# A nanobody against a Bacteroides DUF1579 protein

Let's begin with a tryptophan. It sits on a strand of our target, a DUF1579 domain-containing protein from Bacteroides, and offers a broad aromatic surface with an isoleucine next door. Facing it is a nanobody of 113 residues.

Here is the target sequence, which may be one domain of the protein: MKNLFLSTMIILSMLLGTSEMRAQTTEAQLNQVELLKQYFGTWKSDYKDTTYVFVMTAYGKGMQVNFKASTKGKVIWQCKQVWGYDKESDKILGMLLNRASSSTSFYVSWFISKNVNETIEYVVRNDGKLEKTNSQWKEDFKSRDMFIQSHMINNKTVSMRTFMRVK

And here is the starting binder: QVQLQESGGGLVQPGGSLRLSCAASGTSLFSFLVGWYRQAPGKERELVASITYSGNALYAESVEGRFTISRDNVKNTLYLQMNSLKPEDTAMYYCRDFSSGSWGQGTQVTVSS

Everything we say about structures and binding comes from computed predictions, with nothing measured. Residues are numbered sequentially along each chain, without an antibody numbering scheme.

Our tryptophan is the target's W77, and the binder's L33, T52, N56 and L58 gather around it. Each variant is made from the best design so far, which we call the parent, and compared with it.

## The CDR3 salt bridge and the hydrophobic strand

Following R96Y in CDR3, predicted binding is sharply reduced. In the parent, the binder's R96 forms a salt bridge with the target's D49, while the variant has no reliable docked position. Tyrosine carries no positive charge, so the lost pairing is the likely cause.

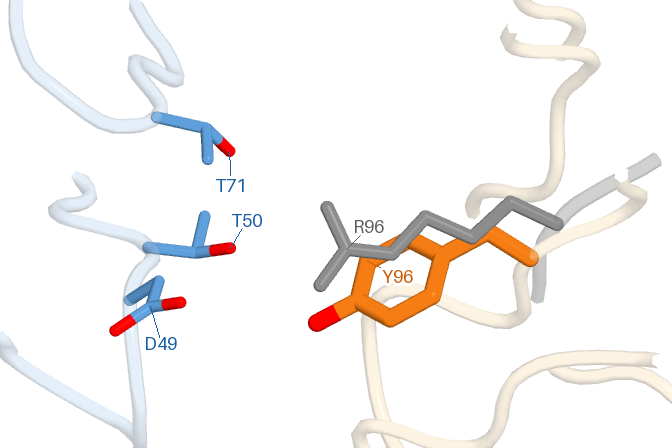
R96Y near target D49, T50 and T71, with the old side chain in gray, the new one in orange and target residues in blue. These views use one predicted model apiece and draw its polar contacts as dashes; a bond that most other predictions lack is treated as absent in the text.

The combination of L33R, S54Y and F98Y seems to hurt badly in the prediction. Originally, the binder's L33 in CDR1 rests on target I76 and W77, its S54 in CDR2 hydrogen-bonds to target E121, and its F98 in CDR3 lies against target T71 and I76. The variant finds no convincing placement. Charge on a greasy patch or bulk at a small polar site could be responsible, but we can't separate the mutations.

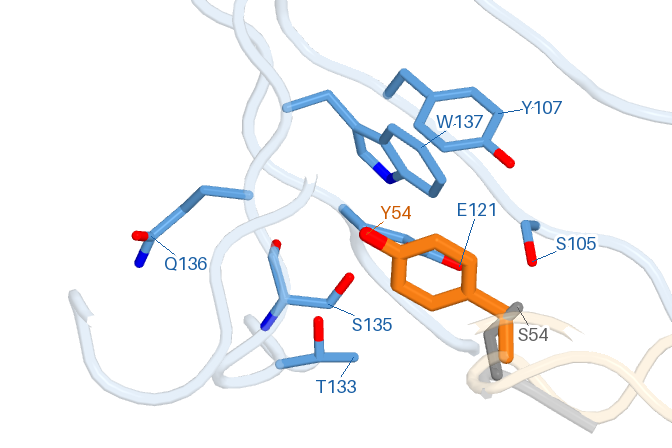
S54Y laid onto the parent's pose, near target S105, Y107, E121 and W137.

## CDR2 and the aromatic patch

In silico, T52W in CDR2 should raise affinity for the target. Threonine touches only target W77, whereas tryptophan spreads across F67, W77, L96 and W137 and hydrogen-bonds to Y107 and E121. A large ring with a polar NH plausibly suits this hydrophobic patch and its polar rim. Nearby, the binder's F32 gains a backbone hydrogen bond to target H151, although its S54 lets go of target E121. This variant becomes the parent.

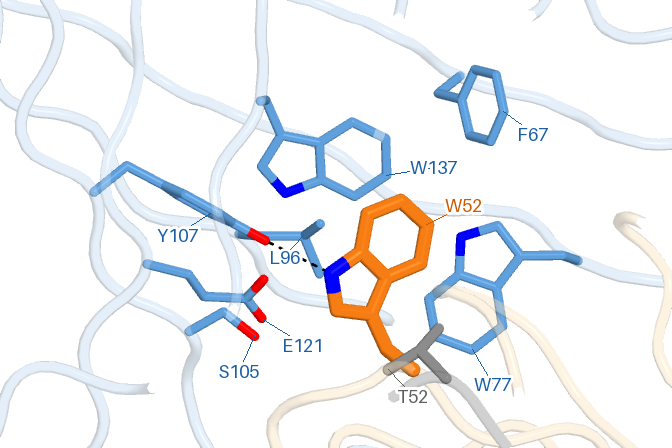
T52W among target F67, W77, L96, Y107, E121 and W137.

Now take F32Y, W52T and S100T as a set: it is predicted to underperform the parent. Threonine at binder position 52 falls back to touching target W77 alone. In CDR1, the new tyrosine keeps target W137 and H151 but loses target Y52 and the backbone bond to H151. In CDR3, position 100 goes from backbone bonds with target Y47 and K48 to merely grazing them. Any of these losses may contribute.

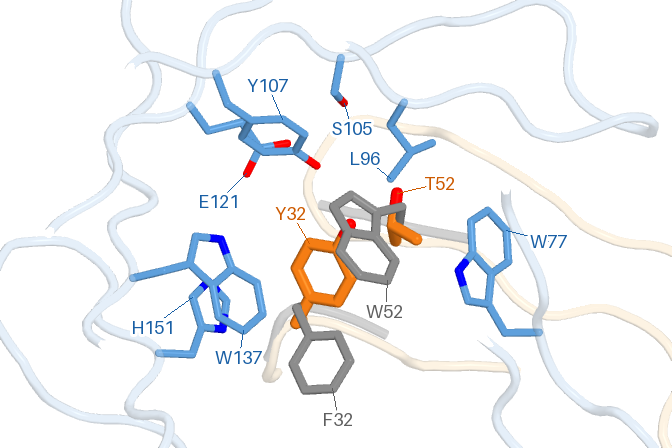
F32Y and W52T near target W77, L96, W137 and H151.

## Where CDR3 and CDR1 meet the target

The binder with S99R is predicted to fall far behind the parent. This CDR3 serine makes a backbone hydrogen bond to the target's R161, and with arginine the complex cannot be placed with confidence. Bringing a long, positive side chain up to another arginine may cause repulsion or crowding.

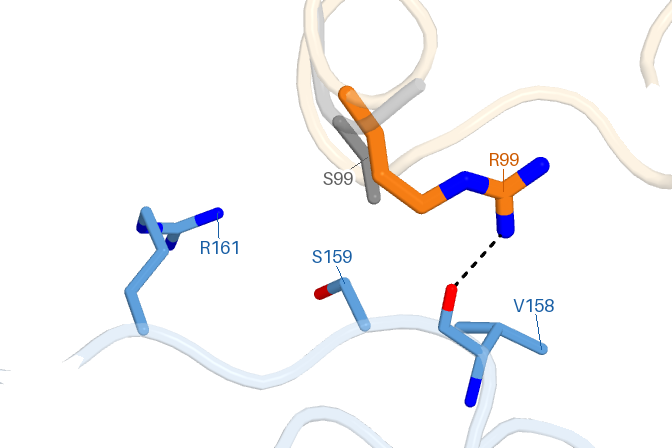
S99R near target V158, S159 and R161.

Set L33H against the parent, and the parent has a large advantage in modelled binding. The binder's leucine lies on target W77, while the histidine variant has no dependable pose. That surface probably prefers a nonpolar, aliphatic partner to a polar ring.

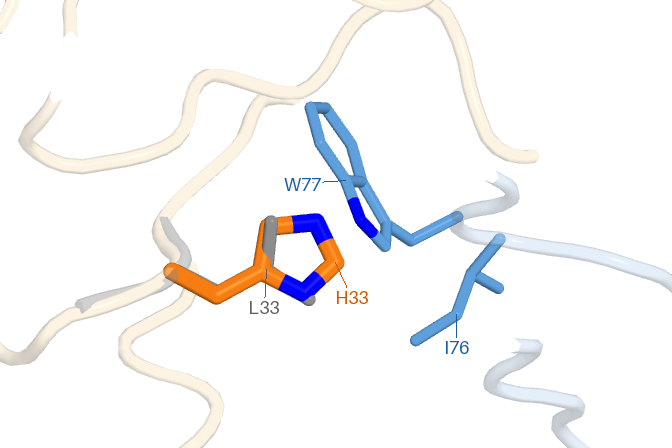
L33H laid onto the parent's pose, beside target I76 and W77.

Following R96Y, this time on the parent carrying W52, predicted binding again drops steeply. The salt bridge to target D49 is removed and no clear docking emerges. The extra packing in CDR2 apparently cannot make up for it.

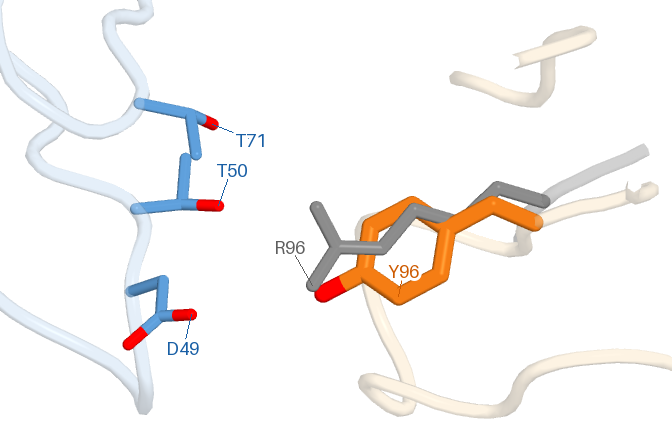
R96Y in the W52 background, near target D49, T50 and T71.

The R96F change also seems, by computation, to hurt a great deal. Phenylalanine cannot pair with target D49 either, and the placement is again uncertain. Since the rings with and without a hydroxyl fare alike, the trouble is probably the missing charge or the aromatic shape itself.

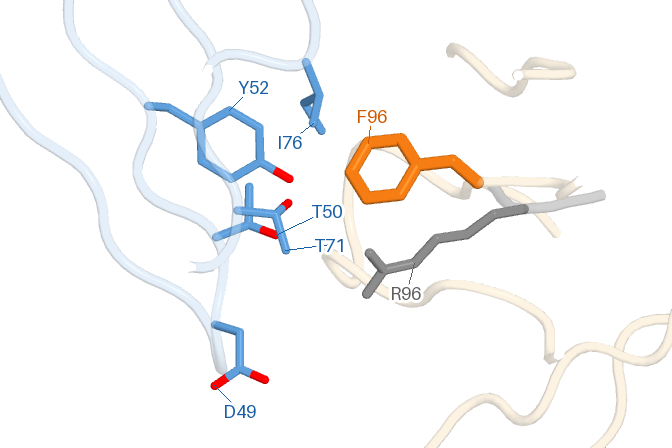
R96F near target D49, T50, Y52, T71 and I76.

In silico, L29F, F32R and G101L together should lower affinity substantially. In the parent's CDR1, L29 leans on target I153, and F32 nestles against target Y52, W137 and H151. The binder's G101, in CDR3, only skims target Y47 and K48. The variant yields no trustworthy complex. Replacing a well-packed ring with a charge is a natural suspect, though it isn't tested alone.

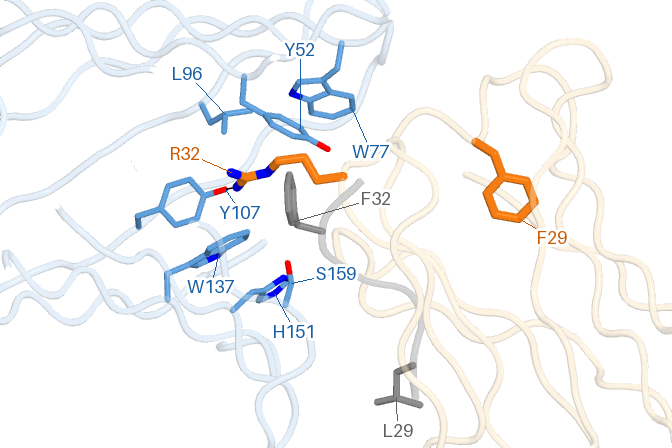
F32R and L29F near target Y52, W77, W137 and H151.

The set L29T, W52T and S100T stands below the parent in predicted binding. The binder's position 29 leaves target I153 and just brushes V158. Its position 52 again keeps only target W77, and its position 100 keeps the backbone bond to target K48 but loses the one to Y47. Less hydrophobic contact is a reasonable explanation, shared in unknown proportions among the mutations.

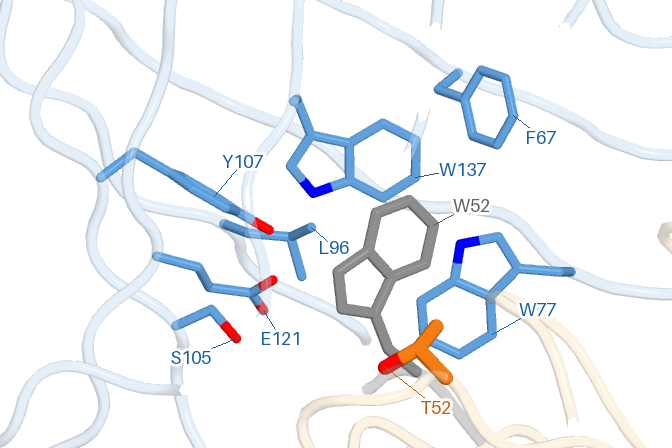
W52T near target F67, W77, L96 and W137.

The binder with S31Q, L33Y and G101F is expected to bind far less well than the parent. Binder S31 and G101 make only glancing contacts, the first with target H151, V158 and S159, the second with target Y47 and K48, while binder L33 sits on target W77. All three side chains grow, and no credible pose remains. Crowding is possible, but we can't say where.

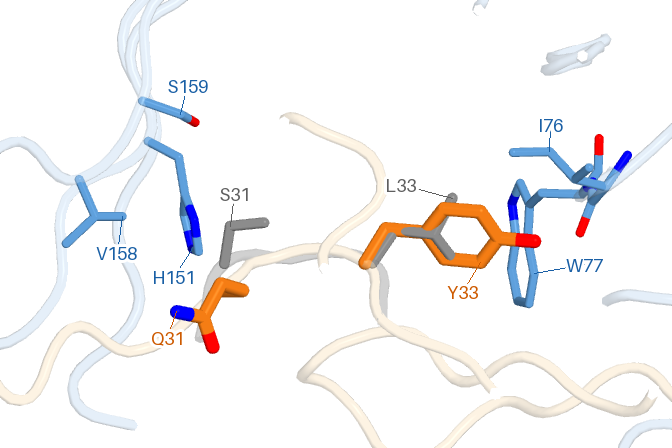
S31Q and L33Y laid onto the parent's pose, near target I76, W77, H151, V158 and S159.

## Along the CDR2 backbone

A57P versus the parent: the predicted advantage goes to the variant. Alanine and proline both make a backbone hydrogen bond to the target's N98, so the differences lie around this CDR2 position. The binder's N56 gains a backbone bond to target N98 while losing a bond to the backbone of target S103. Binder S54 trades target S105 for its old bond to E121, and binder Y53 returns to target H151. Proline restricts the backbone and may hold the loop in a useful shape. We carry it forward.

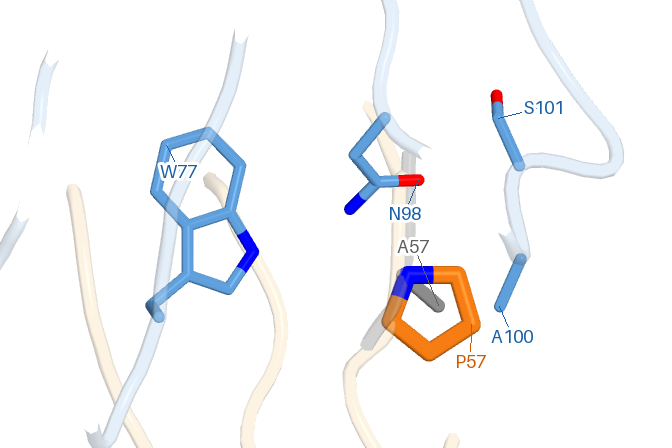
A57P near target W77, N98, A100 and S101.

Following S50G, G55D and R96K, modelled binding is greatly reduced. In the parent's CDR2, S50 hydrogen-bonds to the backbone of target I76 and G55 lightly touches target S103, while binder R96 pairs with target D49. The variant has no well-defined position on the target. Lysine keeps the charge, but a hydroxyl and a flexible glycine are lost too, so we don't learn whether lysine alone would serve.

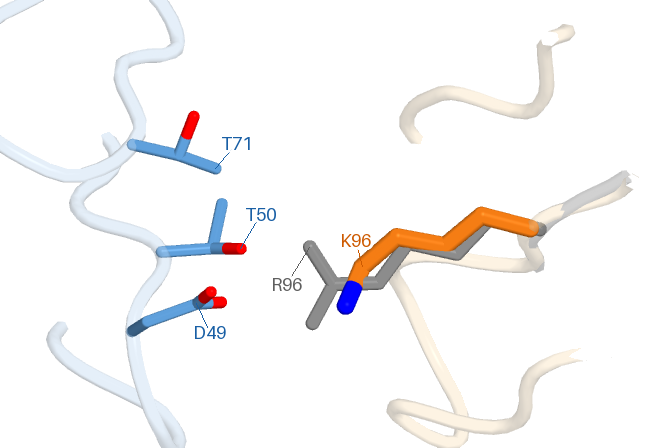
R96K laid onto the parent's pose, near target D49, T50 and T71.

The W52A change seems to hurt predicted binding. Alanine keeps target W77 but gives up F67, L96, W137 and the hydrogen bond to Y107. The binder's F32 also picks up target W77 and loses target Y52, H151 and R161. A methyl group presumably leaves too much of the patch uncovered.

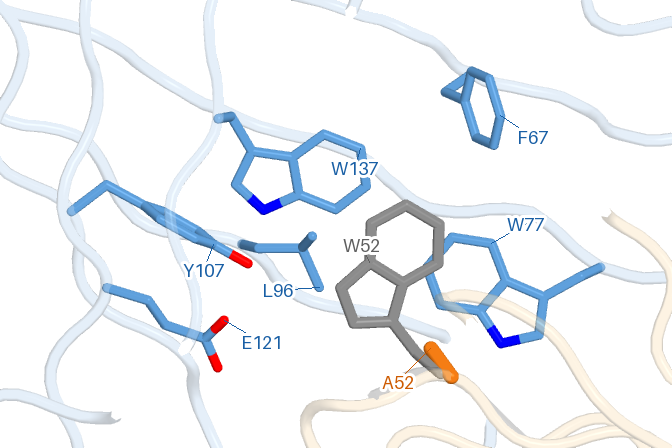
W52A near target F67, W77, L96, Y107 and W137.

In silico, S31T, W52T and L58Y together should raise affinity. Leucine at binder position 58, in CDR2, covers target I76 and W77, and tyrosine extends that to V75 and Q78. The binder's T52 touches only target W77, and its T31 holds no lasting contact where serine grazed target H151 and S159. Hydrogen bonds appear from binder Y53 to target N134 and from binder G55 and N56 to target S103, while binder L29 and F32 lose some packing.

Notice that W52T has appeared in sets predicted to do worse and now in one predicted to do better. The broader reach of Y58 may offset the smaller residue, but no variant isolates it. All three mutations pass into the new parent.

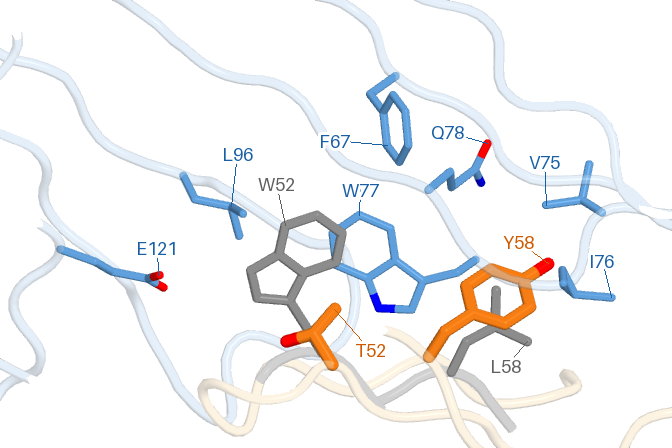
W52T and L58Y near target V75, I76, W77, Q78 and L96.

## The edge of CDR1 and the tip of CDR2

For L29I, the prediction is a standing below the parent. The binder's leucine has no persistent target contact by now, and isoleucine only grazes target I153, while binder P57 picks up target S101. These contacts don't explain the decline.

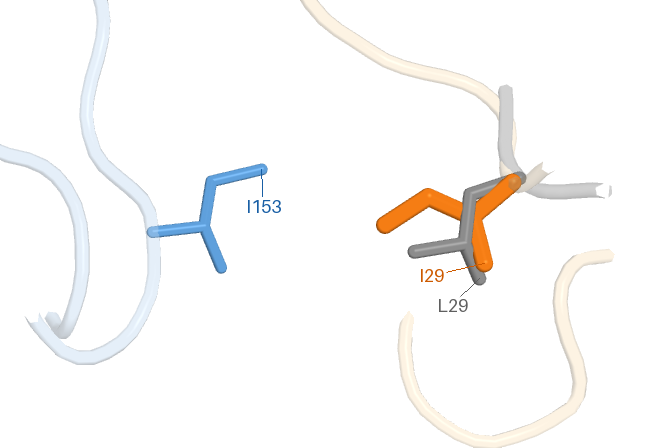
L29I beside target I153.

The binder with F30M roughly matches the parent in predicted binding. Neither side chain keeps a steady contact with the target, which fits a CDR1 position outside the interface. The parent stays as it is.

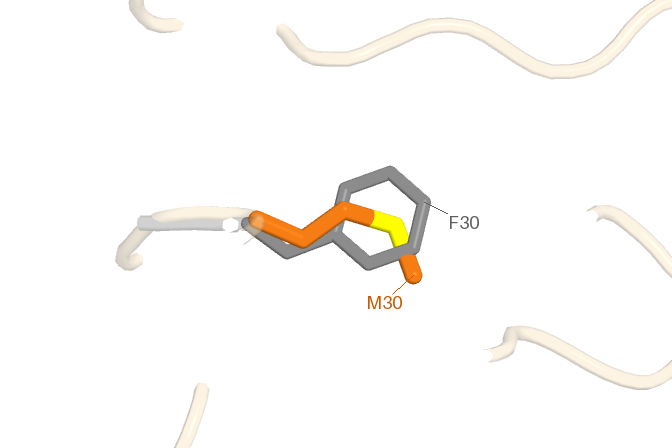
F30M, with no target residue close enough to be drawn.

Y53M against the parent gives the parent a large predicted advantage. This CDR2 tyrosine hydrogen-bonds to target N134 and lies against N134, S135, H151 and I153. Methionine keeps H151 and I153 and reaches V158, but loses N134 and S135. The bonds from binder G55 and N56 to target S103 vanish as well. The ring and its hydroxyl probably help position the whole loop.

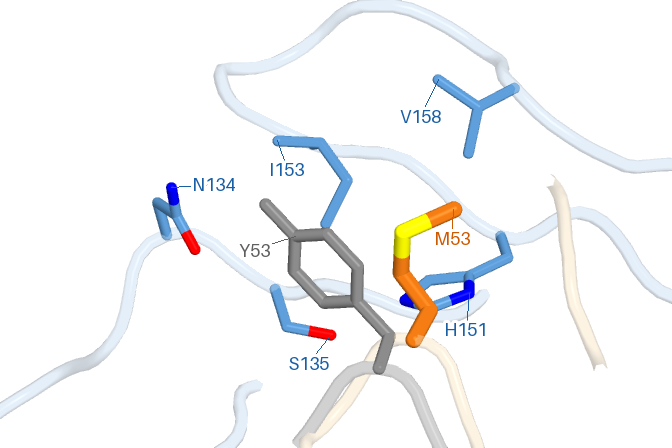
Y53M near target N134, S135, H151, I153 and V158.

## What the target wants

The best design overall carries S31T, A57P and L58Y, with position 52 back at threonine. It has a confidently modelled interface and is predicted to bind far better than the start.

Its sequence is: QVQLQESGGGLVQPGGSLRLSCAASGTSLFTFLVGWYRQAPGKERELVASITYSGNPYYAESVEGRFTISRDNVKNTLYLQMNSLKPEDTAMYYCRDFSSGSWGQGTQVTVSS

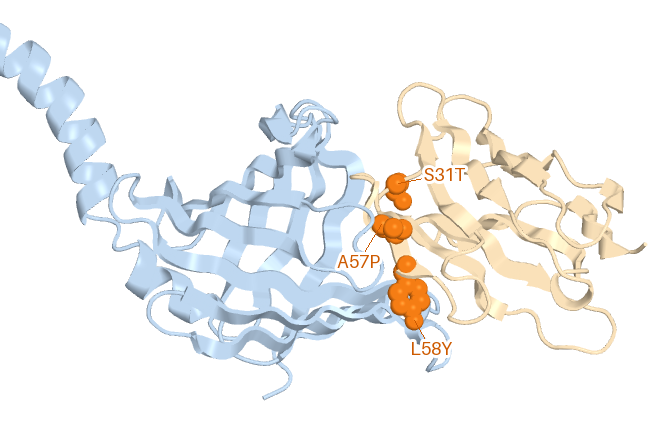
The whole final complex, with the target in pale blue, the binder in pale orange and the side chains that differ from the start as orange spheres.

The predictions favor hydrophobic cover over the target's I76 and W77, supplied by the binder's L33, L47, Y58 and F98, with binder F32 against target W137. They favor arginine at binder position 96, opposite target D49, and tyrosine at 53, spanning target N134 to I153. Proline suits binder position 57. Position 52 depends on context: tryptophan beats threonine and alanine in direct comparisons, yet threonine serves alongside T31 and Y58.

Around this core, the best model uses small or polar residues for hydrogen bonds: binder S50 to the backbone of target I76, S54 to target E121, G55 and N56 to target S103, and the backbones of S99 and S100 to target Y47 and K48. The framework joins in, with binder Y37 bonding to target T71 and binder E64 pairing with target R99.

On the binder, the predictions argue against aromatics at 96, histidine at 33, arginine at 99, methionine at 53 and, less severely, alanine at 52 and isoleucine at 29. Added charge or bulk at 32 and 33 also calls for caution, although that evidence comes from combined mutations.